Antibody mutations against a discoidin domain-containing protein from Bacteroidales

The target is a discoidin domain-containing protein from Bacteroidales.

Target sequence: MNKQYQYNGVTTLTDGLKGNGNYKTGRWIAFYRNDMDVTIDLQQPTEISSVAFTTCVEKGDWVFDARGFTVEVSDDGNNFTEVASEEYPAMKESDRNGLYEHKLTFTLVQARYVRVLVPSEKSIPQWHGGRGNSGFLFVDEVTIE

Starting antibody, heavy then light variable domain, each chain numbered sequentially: VH: QVQLQQSGPELVRPGASVKMSCKASGYDFEDSSIHWVKQRPGQALEWIGMIRVYSDDITLNQKFRGKATLNVDKSSNTAYMQLSSLTSEDSAVYYCARRKDMVLYWGQGTTLTVSS VL: DIQMTQSPASLSASVGETVTITCRASENIYNFLTWYQQKQGKSPQLLVYNAKSLAEGVPSRFSGSGSGTQFSLKINSLQPEDFGGYFCQHPGPDADTFGGGTKLEVK

This is the structural model for those sequences.
């Protein structure tokens, strides 16, 4: 039976992260000039086959979508193995503001620790008034199933 | 041409509520956030909050929680702010503004007078 | 919460003088600082964005400088139309903070 795990990192991710651009903004965790790189302890070995998260895009506030998504797993919290990865292109002017869902699925694996790496936009595209600057990455919730 | 047209002046009694409007034109209303700002006579601007039109996300300054309520009507390209339980401290000019490229572009303001 | 401290609160100057208005942020805000002019009874008008970028149509006698926590707006050779209110803003992606404002008056 597949177990569903939800990581609401808002409170947990904001602790002790001052000065590197991470902060809480309502339901979102914001990353600026850094990437989301979190390790989730499932508390016990668990069979999983997918990881998902949602971003917010508001181009007028320089809030852009993720540039990639990588999932690694570990039994001991020290030795991680990549199980899925995807790179995303820079946003186009025609892409709308809104919520963007990202999900990676992979062959069922047993793991206790799940590392989730989500690169932020480091160079806003030339079509945008913020061109060349870093964008913000807003993440709501990480779901592991 | 981008415009934010705000509703006319309001004169109300203490304890009442008021709802003011901000009609947007000349751009894709769903592609920007709308911000609300208070300015009492001779005083600094205070940020009240904002609404992301596309996602309906609302963020309020803690000072205005319970005082201000924000919403939008996408079919009429209009943002609304309601202020409740009015006191004389609420007498001010209220601006709406849209955000583009980290810059606010302001409406003309709505004057609210709360008088016994 | 980020606090913006603007100084001076009021300033008297003559036409032709050069003046400087400053804003200090309570923490690093990179270049996310905007300057506005506000004439009495009017809505704010953009002068400078991203700390240093002059908005279209704004005279070159205006200039912005600074980064991090210290920012300045300089007005060279004041003209009669430059008297009025000025304020800075930190336009965060989820909240705005304003400086207390500066009233620039003719001496």
């Amino acid at each position: 039976m597949n177990k569903q795990y939800q990581y609401n990192g808002v409170t947990t991710l904001t602790d002790g992260l001052k000065g590197n651009g991470n902060y809480k903004t309502g339901r979102w965790i914001a990353f600026y000039r850094n990437d989301m790189d979190v390790t989730i302890d499932l508390q016990q070995p668990t069979e999983i086959s997918s990881v998902a998260f949602t971003t917010c895009v508001e181009k007028g506030d320089w809030v852009f979508d993720a540039r990639g998504f990588t999932v690694e797993v570990s039994d001991d919290g020290n030795n991680f193995t990549e199980v899925a990865s995807e790179e995303y292109p820079a946003m186009k002017e025609s892409d709308r503001n809104g919520l963007y869902e990202h999900k990676l699925t992979f062959t069922l694996v047993q793991a206790r620790y799940v590392r989730v790496l989500v690169p932020s936009e480091k160079s806003i595209p030339q079509w945008h008034g913020g061109r060349g600057n870093s964008g913000f990455l807003f993440v709501d919730e990480v779901t592991i199933e | 041409q981008v415009q934010l047209q705000q509703s006319g002046p309001e004169l109300v009694r203490p304890g009442a509520s008021v709802k003011m409007s901000c009609k947007a034109s000349g751009y894709d209303f769903e592609d920007s956030s709308i911000h609300w700002v208070k300015q009492r006579p001779g005083q600094a601007l205070e940020w009240i909050g904002m609404i992301r039109v596309y996602s309906d996300d609302i963020t309020l300054n803690q000072k205005f929680r319970g005082k201000a309520t924000l919403n939008v009507d996408k079919s009429s390209n209009t943002a609304y702010m309601q202020l409740s339980s009015l006191t004389s401290e609420d007498s001010a000019v209220y601006y709406c503004a849209r955000r583009k490229d980290m810059v606010l572009y302001w409406g003309q303001g709505t004057t609210l007078t709360v008088s016994s | 919460d980020i606090q913006m401290t603007q100084s001076p609160a009021s300033l008297s100057a003559s036409v032709g003088e050069t003046v400087t208005i400053t804003c200090r942020a309570s923490e690093n805000i990179y270049n996310f600082l905007t300057w506005y002019q506000q004439k009495q009874g009017k809505s704010p008008q953009l002068l400078v964005y991203n700390a240093k970028s002059l908005a279209e149509g704004v005279p070159s006698r205006f200039s912005g400088s600074g980064s991090g926590t210290q920012f300045s707006l300089k007005i060279n050779s004041l003209q009669p139309e430059d008297f009025g209110g000025y304020f800075c803003q930190h336009p965060g992606p989820d909240a705005d903070t304003f400086g207390g404002g500066t009233k620039l008056e003719v001496k």

The structures here are computed models, and whether each change helps or hurts binding is likewise a computational prediction that no measurement has confirmed.

Q: Three mutations open the first step: heavy-chain Tyr54Phe in CDR-H2, heavy-chain Asp101Asn in CDR-H3 and light-chain Asn50Ile in CDR-L2. What does the trio do?

A: Together they are predicted to improve binding, and all three are carried forward. Asp101 hydrogen-bonds to target His128; Asn101 instead reaches Trp62 and the backbone of Gly129 and Gly130, while its own backbone stays bonded to that of Gly60. Phe54 keeps Asn97 and Gly98 and adds Cys56. Ile50 still packs on Trp62, where an apolar side chain plausibly suits the aromatic ring. The credit cannot be divided among the three.

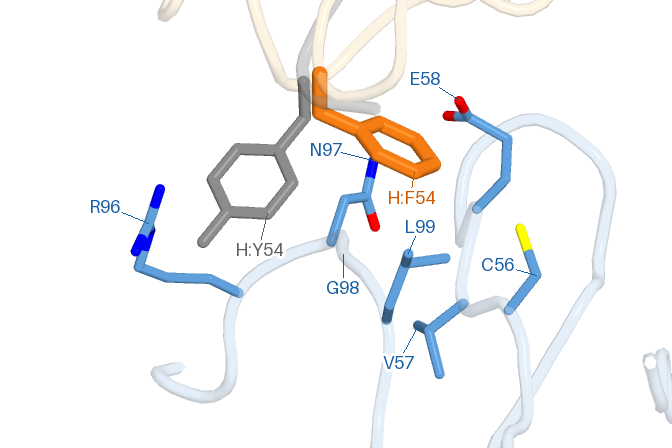
Heavy-chain Tyr54Phe near target Cys56, Asn97 and Gly98, with the old side chain gray, the new one orange and target residues blue. Each close-up shows one of several predicted models, with close polar atoms joined by dashes; the text counts only contacts that most of the models share.

Q: Heavy-chain Asn101 now sits among Gly60, Trp62, Gly129 and Gly130 of the target. What if it alone becomes lysine, by the mutation Asn101Lys?

A: This single change is predicted to impair binding severely, so the working design keeps Asn101. The model no longer places the antibody with confidence, and no new contacts can be read from it. A likely reason is that lysine is longer and charged, a poor replacement for a compact amide.

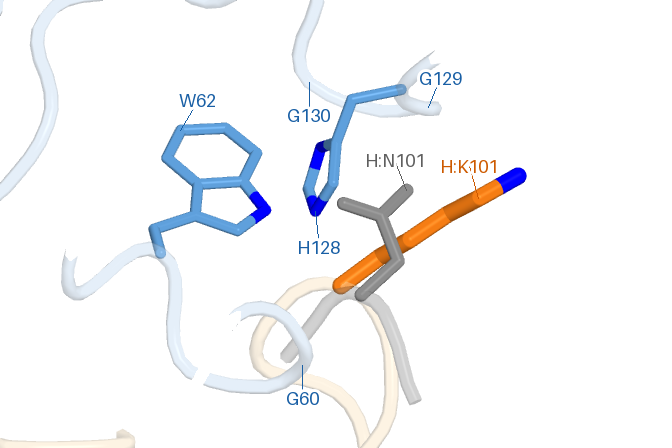
Heavy-chain Asn101Lys near target Gly60, Trp62, His128, Gly129 and Gly130.

Q: The next step combines heavy-chain Asp57Ile in CDR-H2, heavy-chain Asn101Thr in CDR-H3 and light-chain Tyr30Gln in CDR-L1. How does this set fare?

A: It is expected to reduce affinity by a wide margin, and none of it is kept. The antibody shifts on the target. Ile57 loses a hydrogen bond to Trp28 and lies against Met1; Thr101 gives up the hydrogen bonds of Asn101 and only touches His128; Gln30 has little left of the packing on Tyr32. Lost polar and aromatic contacts may explain the drop, but no one mutation can be blamed.

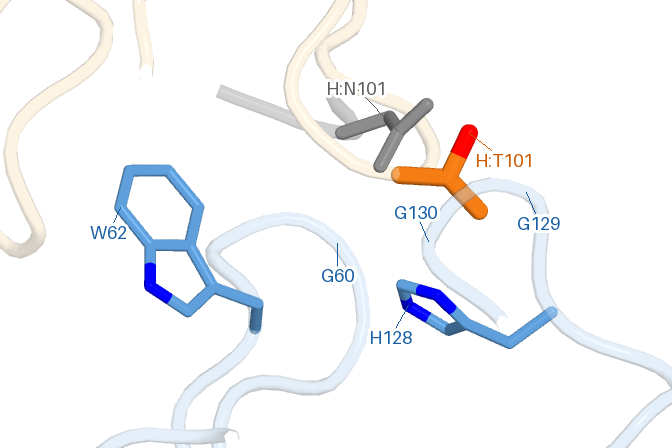
Heavy-chain Asn101Thr near target Gly60, Trp62, His128, Gly129 and Gly130.

Q: Heavy-chain Ser32, in CDR-H1, makes only slight contact with target Glu58 and Asn97. Does adding a methyl group, by Ser32Thr, matter?

A: Predicted binding is essentially unchanged, and the working design stays as it was. Thr32 has no steady contact of its own. Nearby, the Asp31 side chain gains a hydrogen bond to the backbone of Asn97, while Arg52 loses its salt bridge with Asp61; these may roughly cancel.

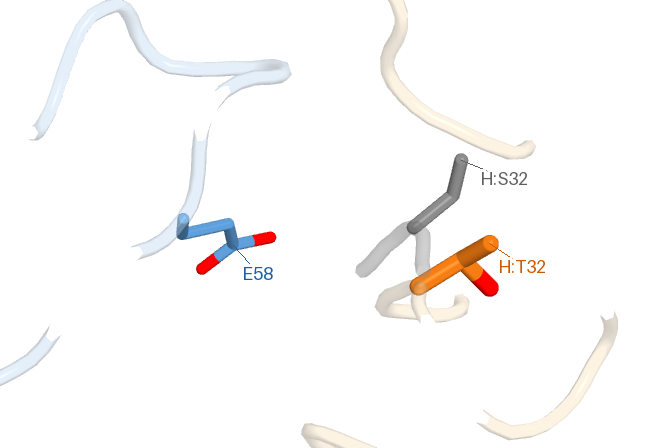
Heavy-chain Ser32Thr near target Glu58.

Q: Light-chain Phe32, in CDR-L1, packs on target Tyr32, Trp62 and Phe136. What follows from the single mutation Phe32His?

A: Histidine here is predicted to boost binding, and it joins the working design. It keeps all three packing contacts and adds a hydrogen bond to Tyr32, while neighboring light-chain Asn31 gains one to Asn133. The probable advantage is a ring that is both aromatic and polar.

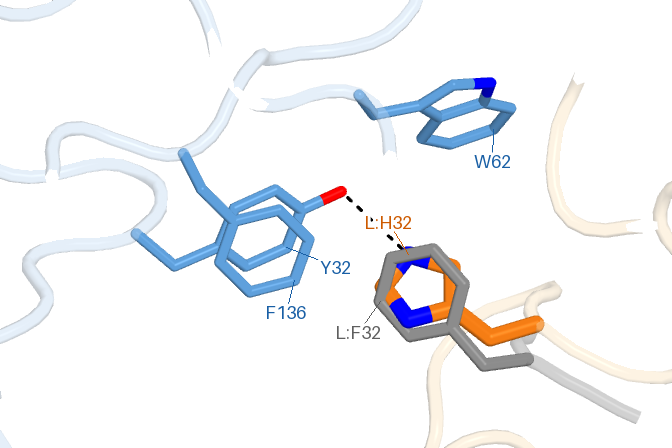
Light-chain Phe32His near target Tyr32, Trp62 and Phe136.

Q: Two positions earlier in CDR-L1, light-chain Tyr30 packs on target Tyr32 and Arg33. Could a small polar residue serve, as in Tyr30Asn?

A: Apparently not: the mutation is predicted to diminish binding, and Tyr30 stays. Asn30 hydrogen-bonds to Arg33 and to the backbone of Leu17, yet the packing on Tyr32 and Arg33 is gone. Perhaps those polar contacts do not repay the loss of a large aromatic surface.

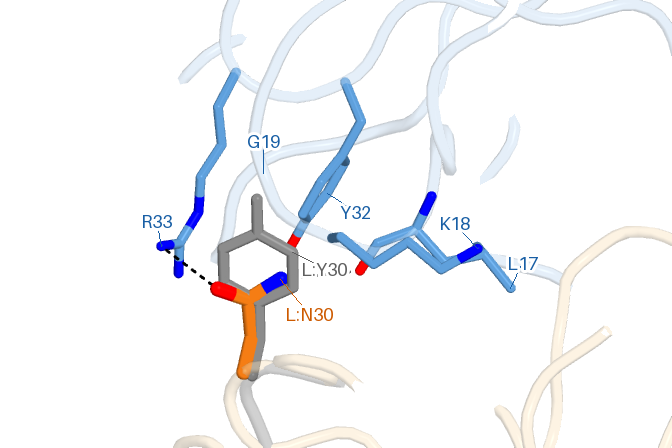
Light-chain Tyr30Asn near target Leu17, Lys18, Gly19, Tyr32 and Arg33.

Q: Now take heavy-chain Ser33His in CDR-H1, heavy-chain Arg99Tyr in CDR-H3 and light-chain Ile50Val in CDR-L2. Where does that leave the antibody?

A: Much worse off, since the set is predicted to impair binding strongly; the working design is retained. His33 gains contact with Asp61, and Val50 still packs on Trp62. Tyr99, however, loses the salt bridge that Arg99 makes with Asp61, and the whole pose shifts, costing heavy-chain Asp28 its salt bridge with Arg96. Removing a positive charge beside Asp61 is a plausible cause, though not an isolated one.

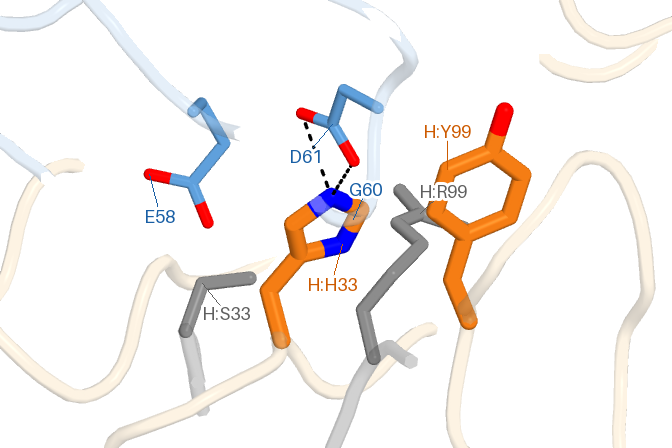
Heavy-chain Arg99Tyr and Ser33His near target Glu58, Gly60 and Asp61.

Q: Another trio follows: heavy-chain Ser33Asn in CDR-H1, heavy-chain Phe54Tyr in CDR-H2 and light-chain Tyr30Val in CDR-L1. What should we expect?

A: The combination is expected to reduce affinity, and it is set aside. The heavy chain gains on paper: Asn33 packs on Glu58 and hydrogen-bonds to Asp61, and Tyr54 hydrogen-bonds to the backbone of Val57, though it leaves Cys56. On the light chain, Val30 keeps Arg33 but loses Tyr32. That missing aromatic contact may outweigh the gains, but the step does not separate them.

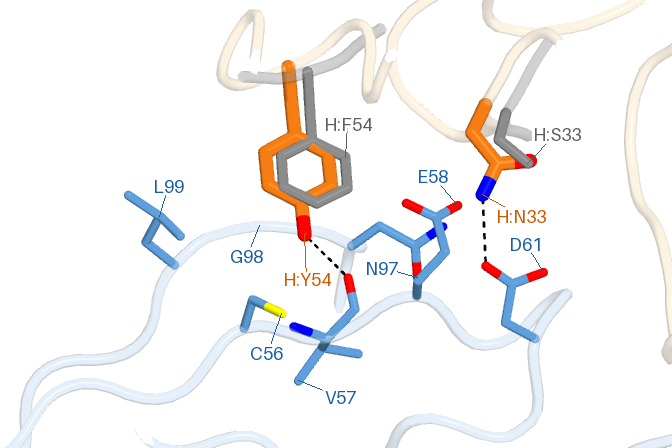
Heavy-chain Phe54Tyr and Ser33Asn near target Cys56, Val57, Glu58, Asp61, Asn97, Gly98 and Leu99.

Q: Heavy-chain Ser33Thr in CDR-H1, heavy-chain Asp57Glu in CDR-H2 and light-chain Asp94Val in CDR-L3 come next. Do these modest changes add up?

A: They are predicted to enhance binding, and all three enter the working design. Thr33 packs on Glu58, Glu57 hydrogen-bonds to Trp28, and Val94 packs on Thr25, where Asp94 had no steady contact. Arg52 loses its salt bridge with Asp61, and Phe54 its contact with Cys56. Slightly larger side chains may simply reach the target better; which one matters most is unknown.

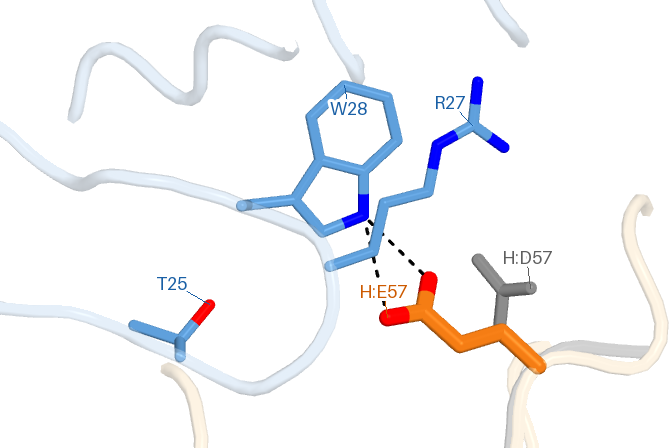
Heavy-chain Asp57Glu near target Thr25, Arg27 and Trp28.

Q: Light-chain Pro93, in CDR-L3, packs on target Tyr23, Phe136 and Phe138. What happens when it alone is trimmed, by Pro93Gly?

A: Binding is predicted to weaken, so the proline remains. Gly93 leaves all three aromatic residues and lies only loosely near Gln4 and Tyr5. The antibody shifts, and heavy-chain Thr33 loses Glu58. Glycine has no side chain to cover those rings, which probably accounts for the loss.

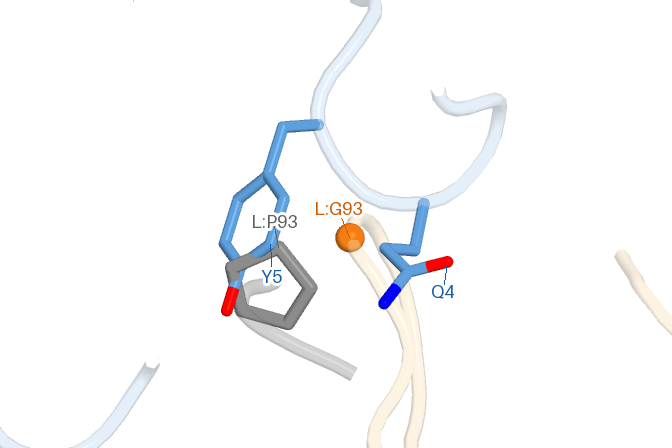
Light-chain Pro93Gly near target Gln4 and Tyr5, with the earlier binder laid onto the new pose.

Q: Three heavy-chain mutations are made at once: Asp31Phe in CDR-H1, Arg52Ala in CDR-H2 and Asn101Arg in CDR-H3. Can the interface absorb them?

A: No; this set is predicted to impair binding drastically, and the working design is unchanged. The model finds no reliable placement, so only the prior contacts can be discussed: Asp31 bonds through its backbone to Asn97, Arg52 forms a salt bridge with Glu58, and Asn101 holds its hydrogen-bond network. Losing the charge of Arg52 and putting a bulky one at 101 may both hurt.

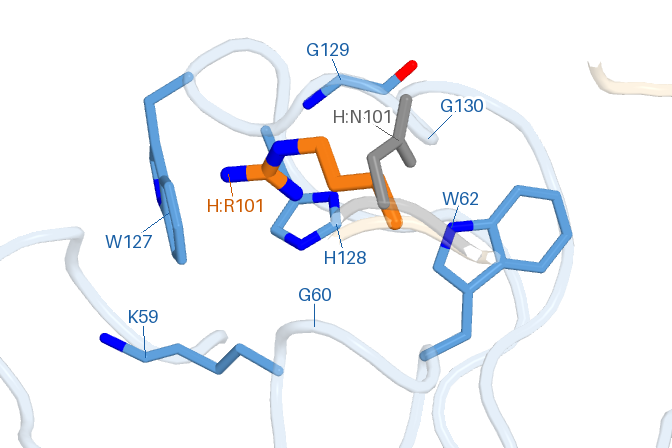
Heavy-chain Asn101Arg near target Lys59, Gly60, Trp62, Trp127, His128, Gly129 and Gly130, laid onto the earlier design's pose.

Q: What of heavy-chain Arg99Glu and Asn101Val, both in CDR-H3, with light-chain His32Arg in CDR-L1?

A: Affinity is expected to fall sharply, and all three are dropped. Again no trustworthy pose emerges. Glu99 would replace the positive partner of Asp61 with a negative charge, a likely source of repulsion, but the other two mutations could contribute as well.

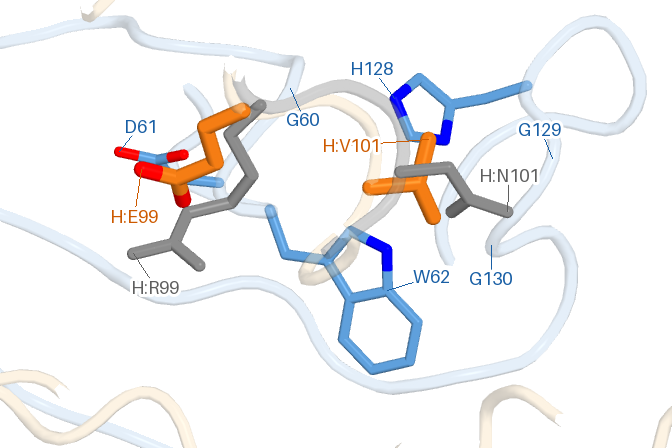
Heavy-chain Asn101Val and Arg99Glu near target Gly60, Asp61, Trp62, His128, Gly129 and Gly130, laid onto the earlier design's pose.

Q: Consider heavy-chain Asp31Glu in CDR-H1, Glu57Ser in CDR-H2 and Asn101Asp in CDR-H3. Does the exchange pay?

A: It is predicted to diminish binding, and the working design stands. Glu31 gains salt bridges with Lys59 and Arg96, but Ser57 loses Trp28, and Asp101 trades its hydrogen bonds to Trp62, Gly129 and Gly130 for one to His128. The lost hydrogen bonds may outweigh the added salt bridges, with no single mutation shown to be responsible.

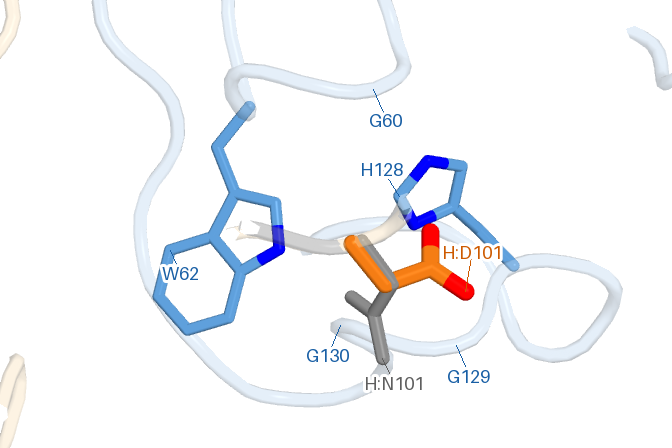
Heavy-chain Asn101Asp near target Gly60, Trp62, His128, Gly129 and Gly130.

Q: Finally, three light-chain mutations: His32Asp in CDR-L1, Ile50Lys in CDR-L2 and Pro93Ala in CDR-L3. What is their joint effect?

A: They are predicted to impair binding, and none is adopted. Asp32 keeps Tyr32 but loses Trp62 and Phe136. Lys50 still packs on Trp62, yet lies close to the like-charged Arg33. Ala93 retains all three of proline's contacts, so the trouble more likely lies with the other two.

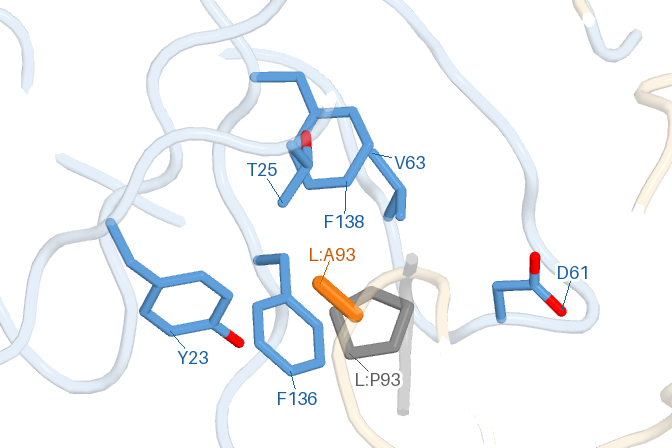
Light-chain Pro93Ala near target Tyr23, Thr25, Asp61, Val63, Phe136 and Phe138.

The best design overall is the one formed when Thr33, Glu57 and Val94 came in, and it is predicted to bind far better than the starting antibody.

Final design: VH: QVQLQQSGPELVRPGASVKMSCKASGYDFEDSTIHWVKQRPGQALEWIGMIRVFSDEITLNQKFRGKATLNVDKSSNTAYMQLSSLTSEDSAVYYCARRKNMVLYWGQGTTLTVSS VL: DIQMTQSPASLSASVGETVTITCRASENIYNHLTWYQQKQGKSPQLLVYIAKSLAEGVPSRFSGSGSGTQFSLKINSLQPEDFGGYFCQHPGPVADTFGGGTKLEVK

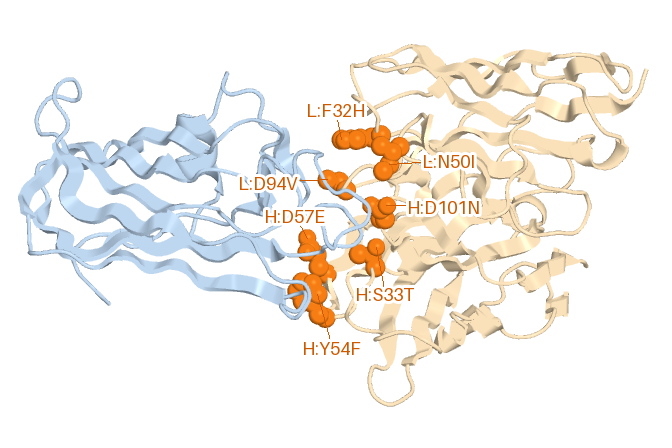
The whole final complex, target pale blue and antibody pale orange, with side chains that differ from the start shown as orange spheres.

What, then, does this target want from a binder? On the heavy chain, the predictions favor asparagine at 101, a compact side chain that hydrogen-bonds to Trp62 and the Gly129-Gly130 backbone. Lysine fails there on its own; threonine, arginine, valine and aspartate appear only in losing groups. They also favor arginine at 99 beside Asp61 and at 52 beside Glu58, though replacements were tried only in company. Threonine at 33, phenylalanine at 54 and glutamate at 57 look suitable, with the same caution.

On the light chain, the predictions favor a large aromatic at 30, histidine at 32 and proline at 93, each supported by a single mutation. An apolar residue at 50 suits Trp62, and valine at 94 reaches Thr25, but both arrived in groups. Best avoided are bulky charges at heavy-chain 101, loss of positive charge near Asp61 and Glu58, and loss of the light-chain surface that covers the target's aromatic residues.